# Reading a minibinder interface on a pentapeptide repeat protein

The binder covers a stretch of side-by-side strands, with nearby loop residues, on a pentapeptide repeat protein. This surface runs from acidic and hydrophobic side chains at one end to a patch rich in arginine and lysine at the other.

Target: MQSNKSFHERSLKMKPPAPPQLPSLTSADFFIEDEAFFEGQQFVLADYSYLTAKNMIIRQSTLEKISLHKASLDNFEASNVIFYNCDFSNIEWLKASFHQVVFEQCKLTGANFAESYLRDCKFHDCLCDFTSFSQSNLKFVQFSQCRLTESEFYNIKWQHLTLSQNDLTRSNWGHTSLNKLDFSQNEFQQIFLDYTALRGLVVNPQQALVIATSCGLVIKD

Starting binder, 64 residues: DSREYLALSKEQRRQVREAKARIRRAYFDADFDEDDPAVVEAMAEARELLDEFGLDPSWLDGAR

Predicted structure:
Amino acid sequence: MQSNKSFHERSLKMKPPAPPQLPSLTSADFFIEDEAFFEGQQFVLADYSYLTAKNMIIRQSTLEKISLHKASLDNFEASNVIFYNCDFSNIEWLKASFHQVVFEQCKLTGANFAESYLRDCKFHDCLCDFTSFSQSNLKFVQFSQCRLTESEFYNIKWQHLTLSQNDLTRSNWGHTSLNKLDFSQNEFQQIFLDYTALRGLVVNPQQALVIATSCGLVIKD
Amino acid sequence: DSREYLALSKEQRRQVREAKARIRRAYFDADFDEDDPAVVEAMAEARELLDEFGLDPSWLDGAR
């Protein structure tokens, strides 16, 4: 029974995302354009909102206070990158790839990670309301202290997804496996789940009542 | 390694992107099983492409 061994191994091996590995950085001016390639750079303060670029690659770099509000970055790739205090609201990151990336104190409101691949990523203290990860692939991904209200985790595939101290109110987990997913250190007043796939979902007692109400139970105090 | 990548034509860069995409798709279809034959094959083909283009194998990090 290969699936039983995989289940047991997953539950016994909780690993944090591998952090970005950064060299000595050179300060540079950030810009976006098709095929741009950055490596070993430190970028601070830029605004390229509403612009479009394809096939950009950023490696081993830091970006602080960069605004890409409503930008569109198709086939974007980042590896070993820290985004600090950036505005990515309503960004289109279709089919993007993130490996060993940290989002720290970023505004991701309405950002679109649909069909993206995230490996060893951490989102900390981010605004992720209305953010979509629909049909994305998440491996070793952590969300901590994020506002994930009305976010989309519809039909994702995940392994080692950690959620702590987040607001998951009205987030959508439809068509997503919930086995071993642990919501217990988060909060939500309403959540959208596949009721036929609750087996193995980890919740606290208050969350169990919220889910029961969503399933149609009428609870009398 | 950035010099080697920037020396590639746009078509060569497209081939690198396509090779990575094939690995990601194979890995996703295999439910994250890195030993799946399709994943192993996609990785091997990508490594050959990188060798041809003079790129470090680390360009495939995160593709799985």

The structures here are models, so every effect on binding is predicted rather than measured. Each mutant is made from the running best and compared with it. Mutations are always in the binder.

## 1. Arginine 13 to asparagine

Arg13, in helix 2, forms a salt bridge with target Glu35. Replacing it brings a large predicted loss, and the mutant cannot be placed reliably. Asparagine is short and neutral, so losing the charge pair is the likely cause.

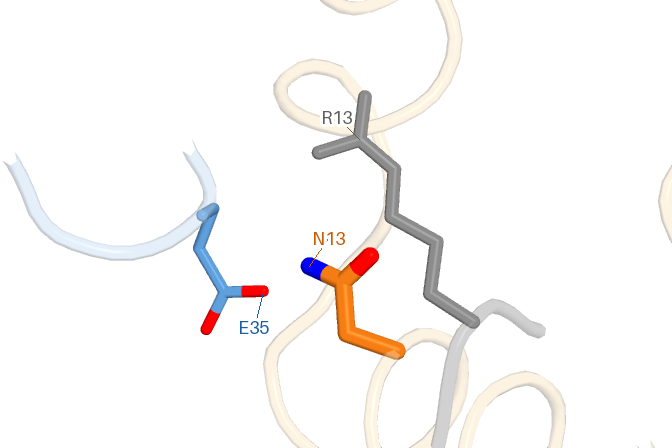
Arginine 13 to asparagine beside target Glu35, with the old side chain gray, the new one orange and the target blue. Dashes in these pictures mark polar contacts in a single prediction; the description keeps to bonds found in a majority of the models.

## 2. Arginine 13 to aspartate, tyrosine 27 to glutamate, phenylalanine 32 to threonine

Arg13 pairs with target Glu35, Tyr27 lies against target Arg119 and Lys139, and loop residue Phe32 rests on target Lys139, Lys157, Trp158 and Gln159. Predicted binding is far weaker, with no dependable pose. Aspartate could repel Glu35 and losing both rings could cost packing, but these effects cannot be separated.

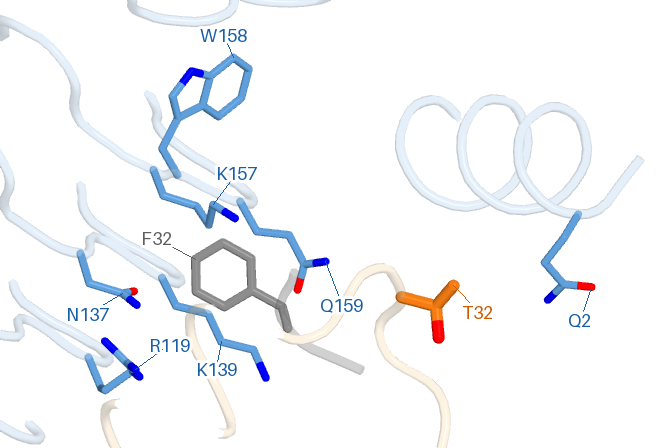
Phenylalanine 32 to threonine, overlaid on the earlier pose, with target residues including Lys139, Lys157, Trp158 and Gln159.

## 3. Arginine 24 to tryptophan

Arg24, in helix 2, hydrogen bonds to target Ser97 and leans on target Tyr117. The mutant ranks lower. Tryptophan touches both and adds a backbone hydrogen bond with target Asn137, but the bond to Ser97 is gone. A flexible polar donor probably suits this spot better than a bulky ring.

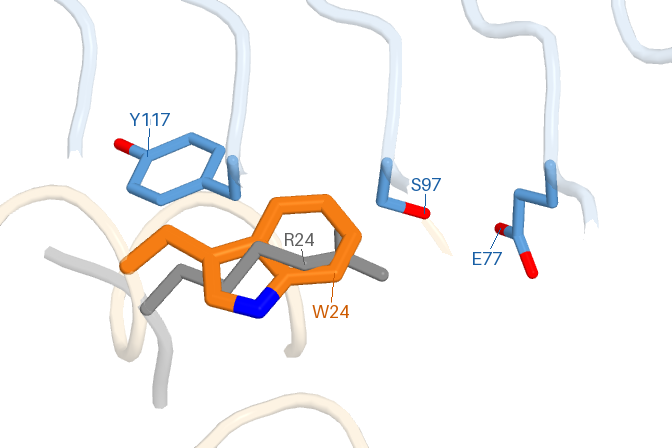
Arginine 24 to tryptophan near target Glu77, Ser97 and Tyr117.

## 4. Serine 2 to glycine, lysine 20 to tryptophan, arginine 25 to tyrosine

Ser2 touches target Phe37 and hydrogen bonds to target Glu39, Lys20 pairs with target Glu77, and Arg25 grazes target Tyr117. The result is far inferior by the score, and its placement is uncertain. Losing the serine hydroxyl or the lysine charge could each contribute.

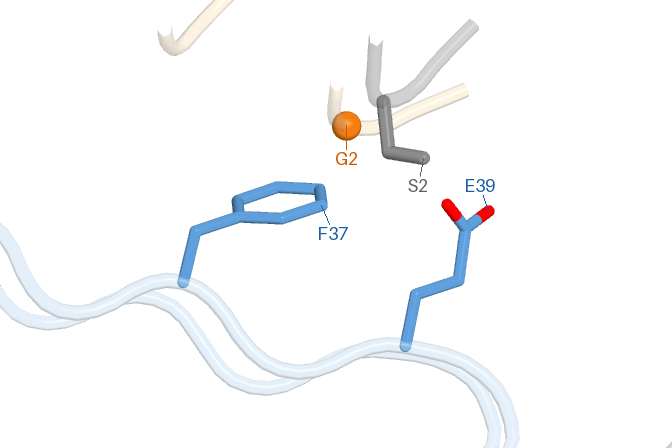
Serine 2 to glycine near target Phe37 and Glu39.

## 5. Arginine 64 to glutamate

The terminal Arg64 makes a backbone hydrogen bond with target Arg119. Predicted binding is about the same, so the starting design remains the running best. Glutamate only brushes Arg119, and the charge reversal yields no salt bridge.

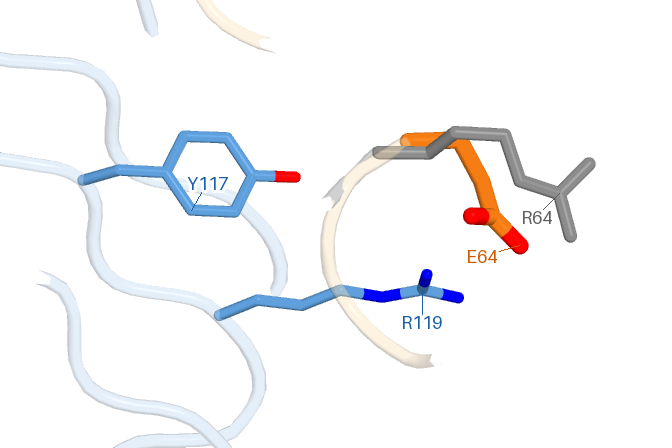
Arginine 64 to glutamate near target Tyr117 and Arg119.

## 6. Serine 2 to lysine, arginine 24 to lysine

Ser2 contacts target Phe37 and Glu39, while Arg24 contacts target Ser97 and Tyr117. The ranking hardly moves, and neither mutation is kept. Lys2 packs against the same pair and hydrogen bonds to the Phe37 backbone. Lys24 preserves arginine's contacts, consistent with a preference for a long donor there.

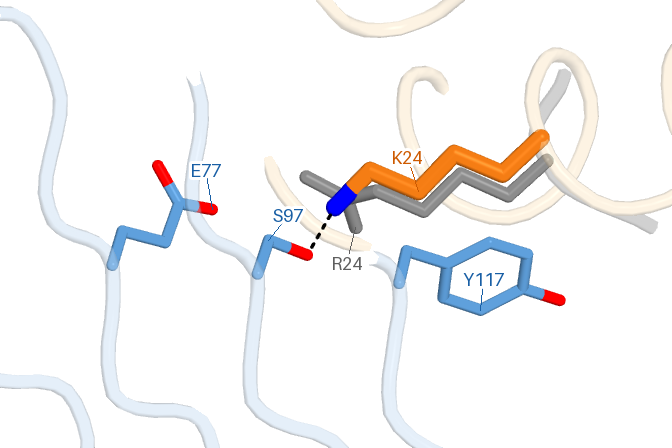
Arginine 24 to lysine near target Glu77, Ser97 and Tyr117.

## 7. Tyrosine 27 to histidine, alanine 63 to valine

Tyr27 packs against target Arg119 and Lys139, hydrogen bonding to the latter, while Ala63 skims Arg119. This is a predicted gain, and both mutations enter the running best.

His27 only lightly touches target Tyr117 and Asn137, Val63 grazes Tyr117, and binder Phe28 now reaches target Gln135. These contacts do not readily explain the gain, and neither mutation can be credited alone.

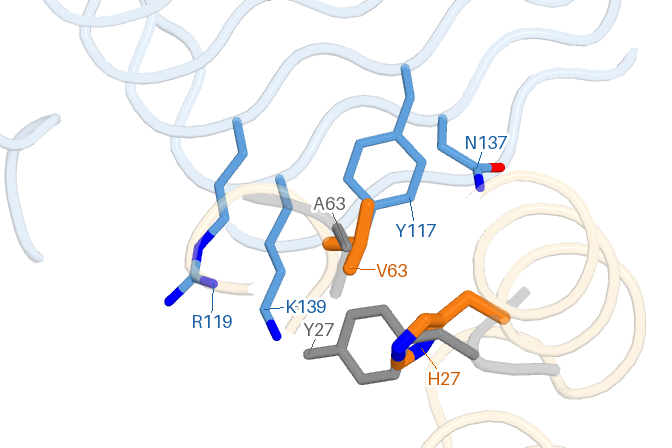
Tyrosine 27 to histidine and alanine 63 to valine near target Tyr117, Arg119, Asn137 and Lys139.

## 8. Aspartate 1 to histidine, arginine 17 to proline, phenylalanine 32 to valine

Asp1 brushes target Glu39, Arg17 bonds to target Glu35 and Asn55, and Phe32 covers the patch around target Trp158. The mutant ranks far lower and adopts a different pose. His1 meets Glu35, Pro17 just grazes Asn55, and Val32 has no lasting contact. Proline may distort helix 2, and valine may be too small to replace the ring.

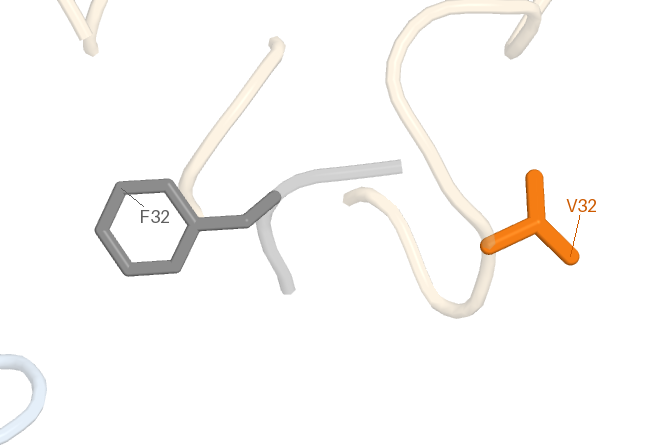
Phenylalanine 32 to valine, with the old binder overlaid on the new pose and no target residue close enough to draw.

## 9. Lysine 10 to tyrosine, aspartate 61 to asparagine

Lys10 is in slight contact with target Glu35, and Asp61 makes a backbone hydrogen bond with target Arg119. Predicted binding is weaker. Tyr10 packs against Glu35 and binder Asp31 pairs with target Lys157, but Asn61 merely skims target His99 and Arg119. The lost hydrogen bond may matter, although either mutation could be responsible.

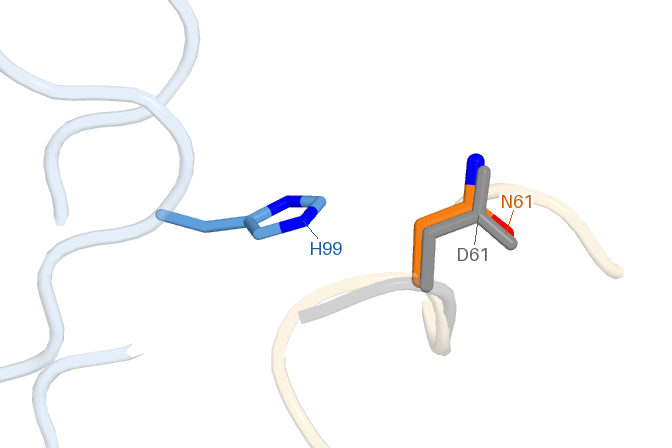
Aspartate 61 to asparagine near target His99.

## 10. Serine 2 to isoleucine, leucine 6 to methionine, aspartate 61 to glutamate

Ser2 and Leu6 sit against target Phe37, Ser2 also bonds to target Glu39, and Asp61 bonds to target Arg119. Together the mutations give a predicted loss. Ile2 and Met6 still cover Phe37, but both hydrogen bonds disappear, a plausible cost. Glu61 keeps the negative charge yet only grazes target His99.

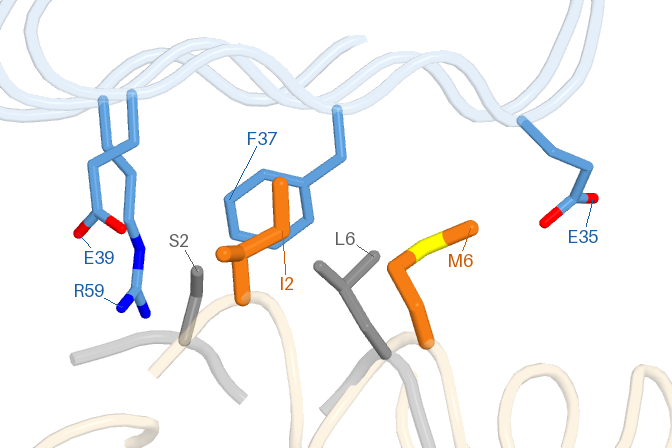
Serine 2 to isoleucine and leucine 6 to methionine near target Glu35, Phe37, Glu39 and Arg59.

## 11. Leucine 6 to asparagine

Leu6, in helix 1, rests on target Phe37. The mutant is inferior by the score. Asparagine hardly reaches the ring, suggesting that this exposed aromatic wants a hydrophobic partner.

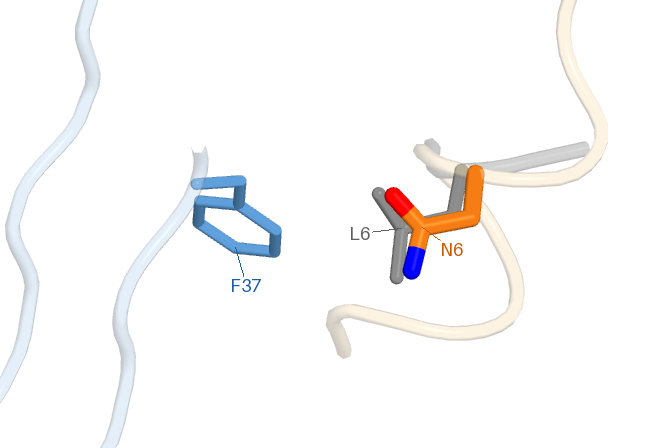
Leucine 6 to asparagine beside target Phe37.

## 12. Aspartate 61 to tyrosine

Here Asp61, with its backbone hydrogen bond to target Arg119, changes alone. It ranks lower. Tyrosine only brushes target His99 and Arg119. Asparagine, glutamate and tyrosine all lose that bond, so aspartate's short, charged side chain may help position the binder's tail.

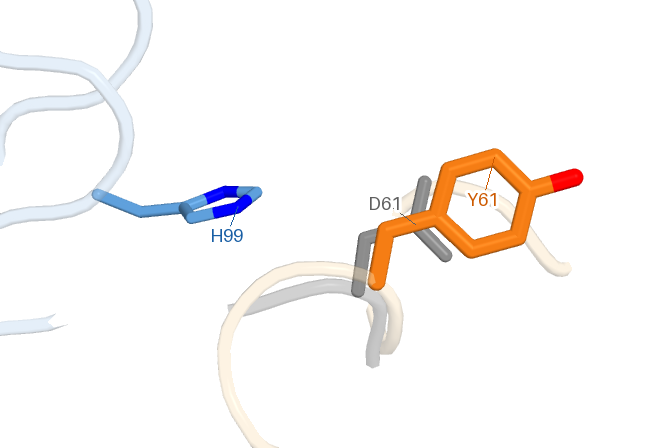
Aspartate 61 to tyrosine near target His99.

## 13. Arginine 64 to threonine

In the running best, Arg64 makes backbone hydrogen bonds with target Arg119 and Lys139. Predicted binding is stronger, and threonine is carried forward.

Thr64 keeps these bonds. Binder His27 gains a hydrogen bond to Arg119, while binder Phe28 leaves target Gln135 and gains a backbone bond with target Lys157. Removing a positive charge from this basic patch may help, but glutamate made little difference in the starting design, so charge alone is an incomplete explanation.

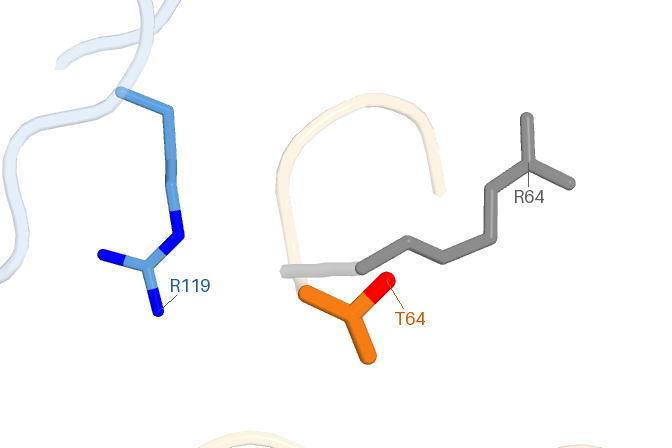
Arginine 64 to threonine near target Arg119.

## 14. Arginine 3 to threonine, lysine 20 to arginine, phenylalanine 28 to valine

Arg3 has no persistent target contact, Lys20 pairs with target Glu77, and Phe28 lies against target Asn137 and Lys157. The mutant is superior by the score and becomes the running best.

Thr3 stays off the interface, and Arg20 keeps the salt bridge despite approaching the positive target Arg59. Val28 packs against target Tyr117, Asn137 and Lys157, while binder His27 trades target Arg119 for hydrogen bonds to Tyr117 and target Lys139. The smaller valine may let the helix settle better, though no mutant isolates it.

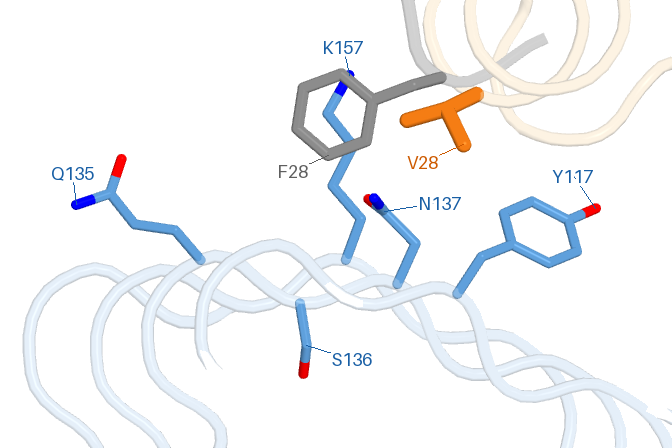
Phenylalanine 28 to valine near target Tyr117, Gln135, Ser136, Asn137 and Lys157.

## 15. Arginine 25 to glutamine

Arg25 has no regular contact with the target. Predicted binding is essentially unchanged, and arginine stays. Glutamine makes no lasting contact either, which probably explains the tolerance.

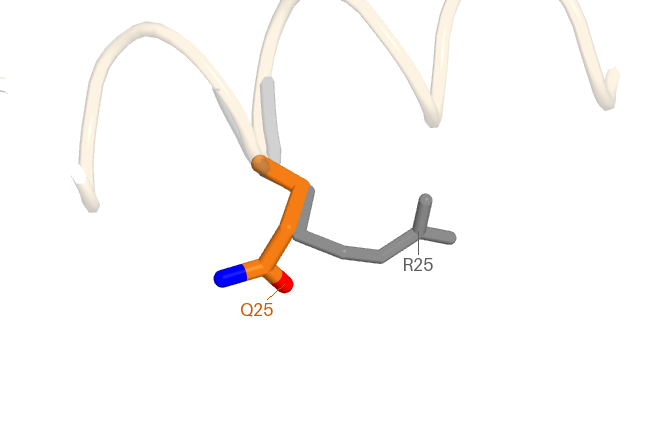
Arginine 25 to glutamine, with no target residue close enough to draw.

## 16. Serine 58 to aspartate

Ser58, in the tail, lightly touches target Arg59. The mutant ranks about level and is not kept. Aspartate does form a salt bridge with Arg59, but an exposed charge pair may barely repay the cost of shedding water.

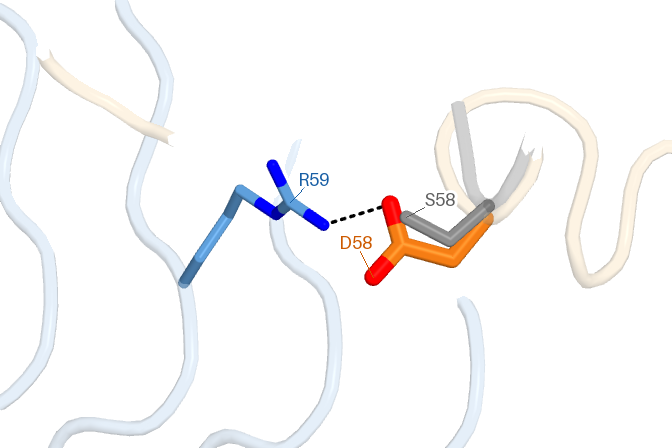
Serine 58 to aspartate beside target Arg59.

## 17. Serine 2 to tryptophan, arginine 24 to isoleucine, tryptophan 59 to methionine

Ser2 bonds to target Glu39, Arg24 bonds to target Ser97, and Trp59 covers target Phe37, Ile57 and Arg59. The predicted loss is large, and the pose shifts.

Trp2 packs against Phe37 and Ile57, but Ile24 scarcely reaches the target and Met59 has no stable contact. Binder Arg13 and Arg17 also lose their salt bridges with target Glu35. Several anchors go together, so no single mutation can be blamed.

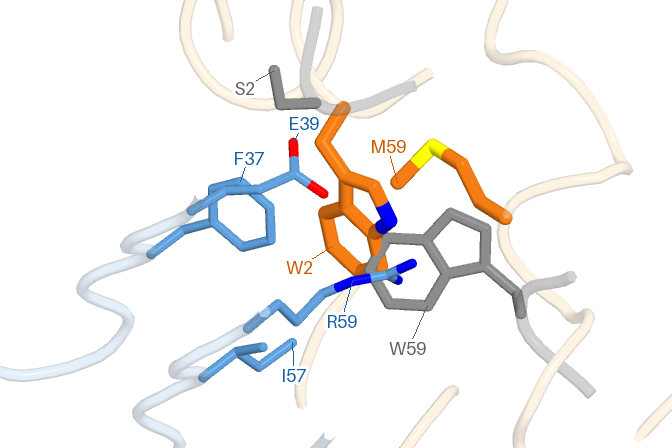
Serine 2 to tryptophan and tryptophan 59 to methionine near target Phe37, Glu39, Ile57 and Arg59.

## The overall best design

Mutant 14 is the overall best, ranking far above the start with a confidently modeled interface. It carries Thr3, Arg20, His27, Val28, Val63 and Thr64.

Final binder: DSTEYLALSKEQRRQVREARARIRRAHVDADFDEDDPAVVEAMAEARELLDEFGLDPSWLDGVT

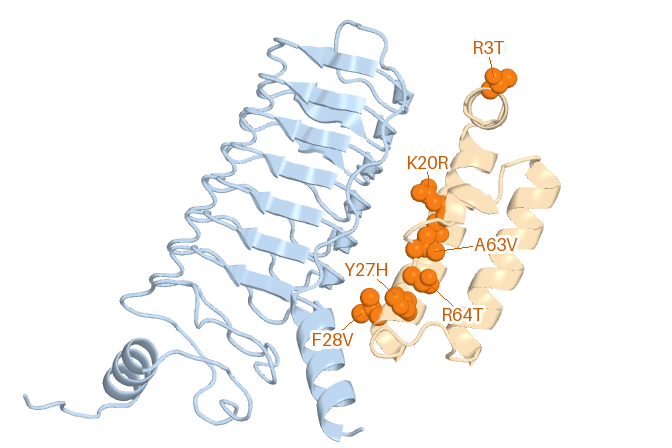
The final complex, with the target pale blue, the binder pale orange and side chains that differ from the start as orange spheres.

## What this target wants

The predictions favor positive side chains facing the target's glutamates: binder Arg13 and Arg17 at Glu35, and arginine or lysine at position 20 for Glu77. Arg13 has the clearest individual support. Target Phe37 and Ile57 suit a hydrophobic cover, supplied by binder Tyr5, Leu6 and Trp59, with binder Ser2 bonding to nearby target Glu39. Binder position 24 favors a long donor for target Ser97.

Around target Tyr117, Asn137 and Lys139, the best model uses compact binder residues, His27 and Val28, while binder Phe32 covers the patch at target Trp158. Support for these comes only from combined mutations. The binder's tail favors Asp61 and Thr64.

The predictions argue against removing the charge at binder position 13, making position 6 polar, putting tryptophan at 24 or replacing Asp61. Proline within helix 2 and smaller residues at 32 or 59 also look risky, though neither is tested alone.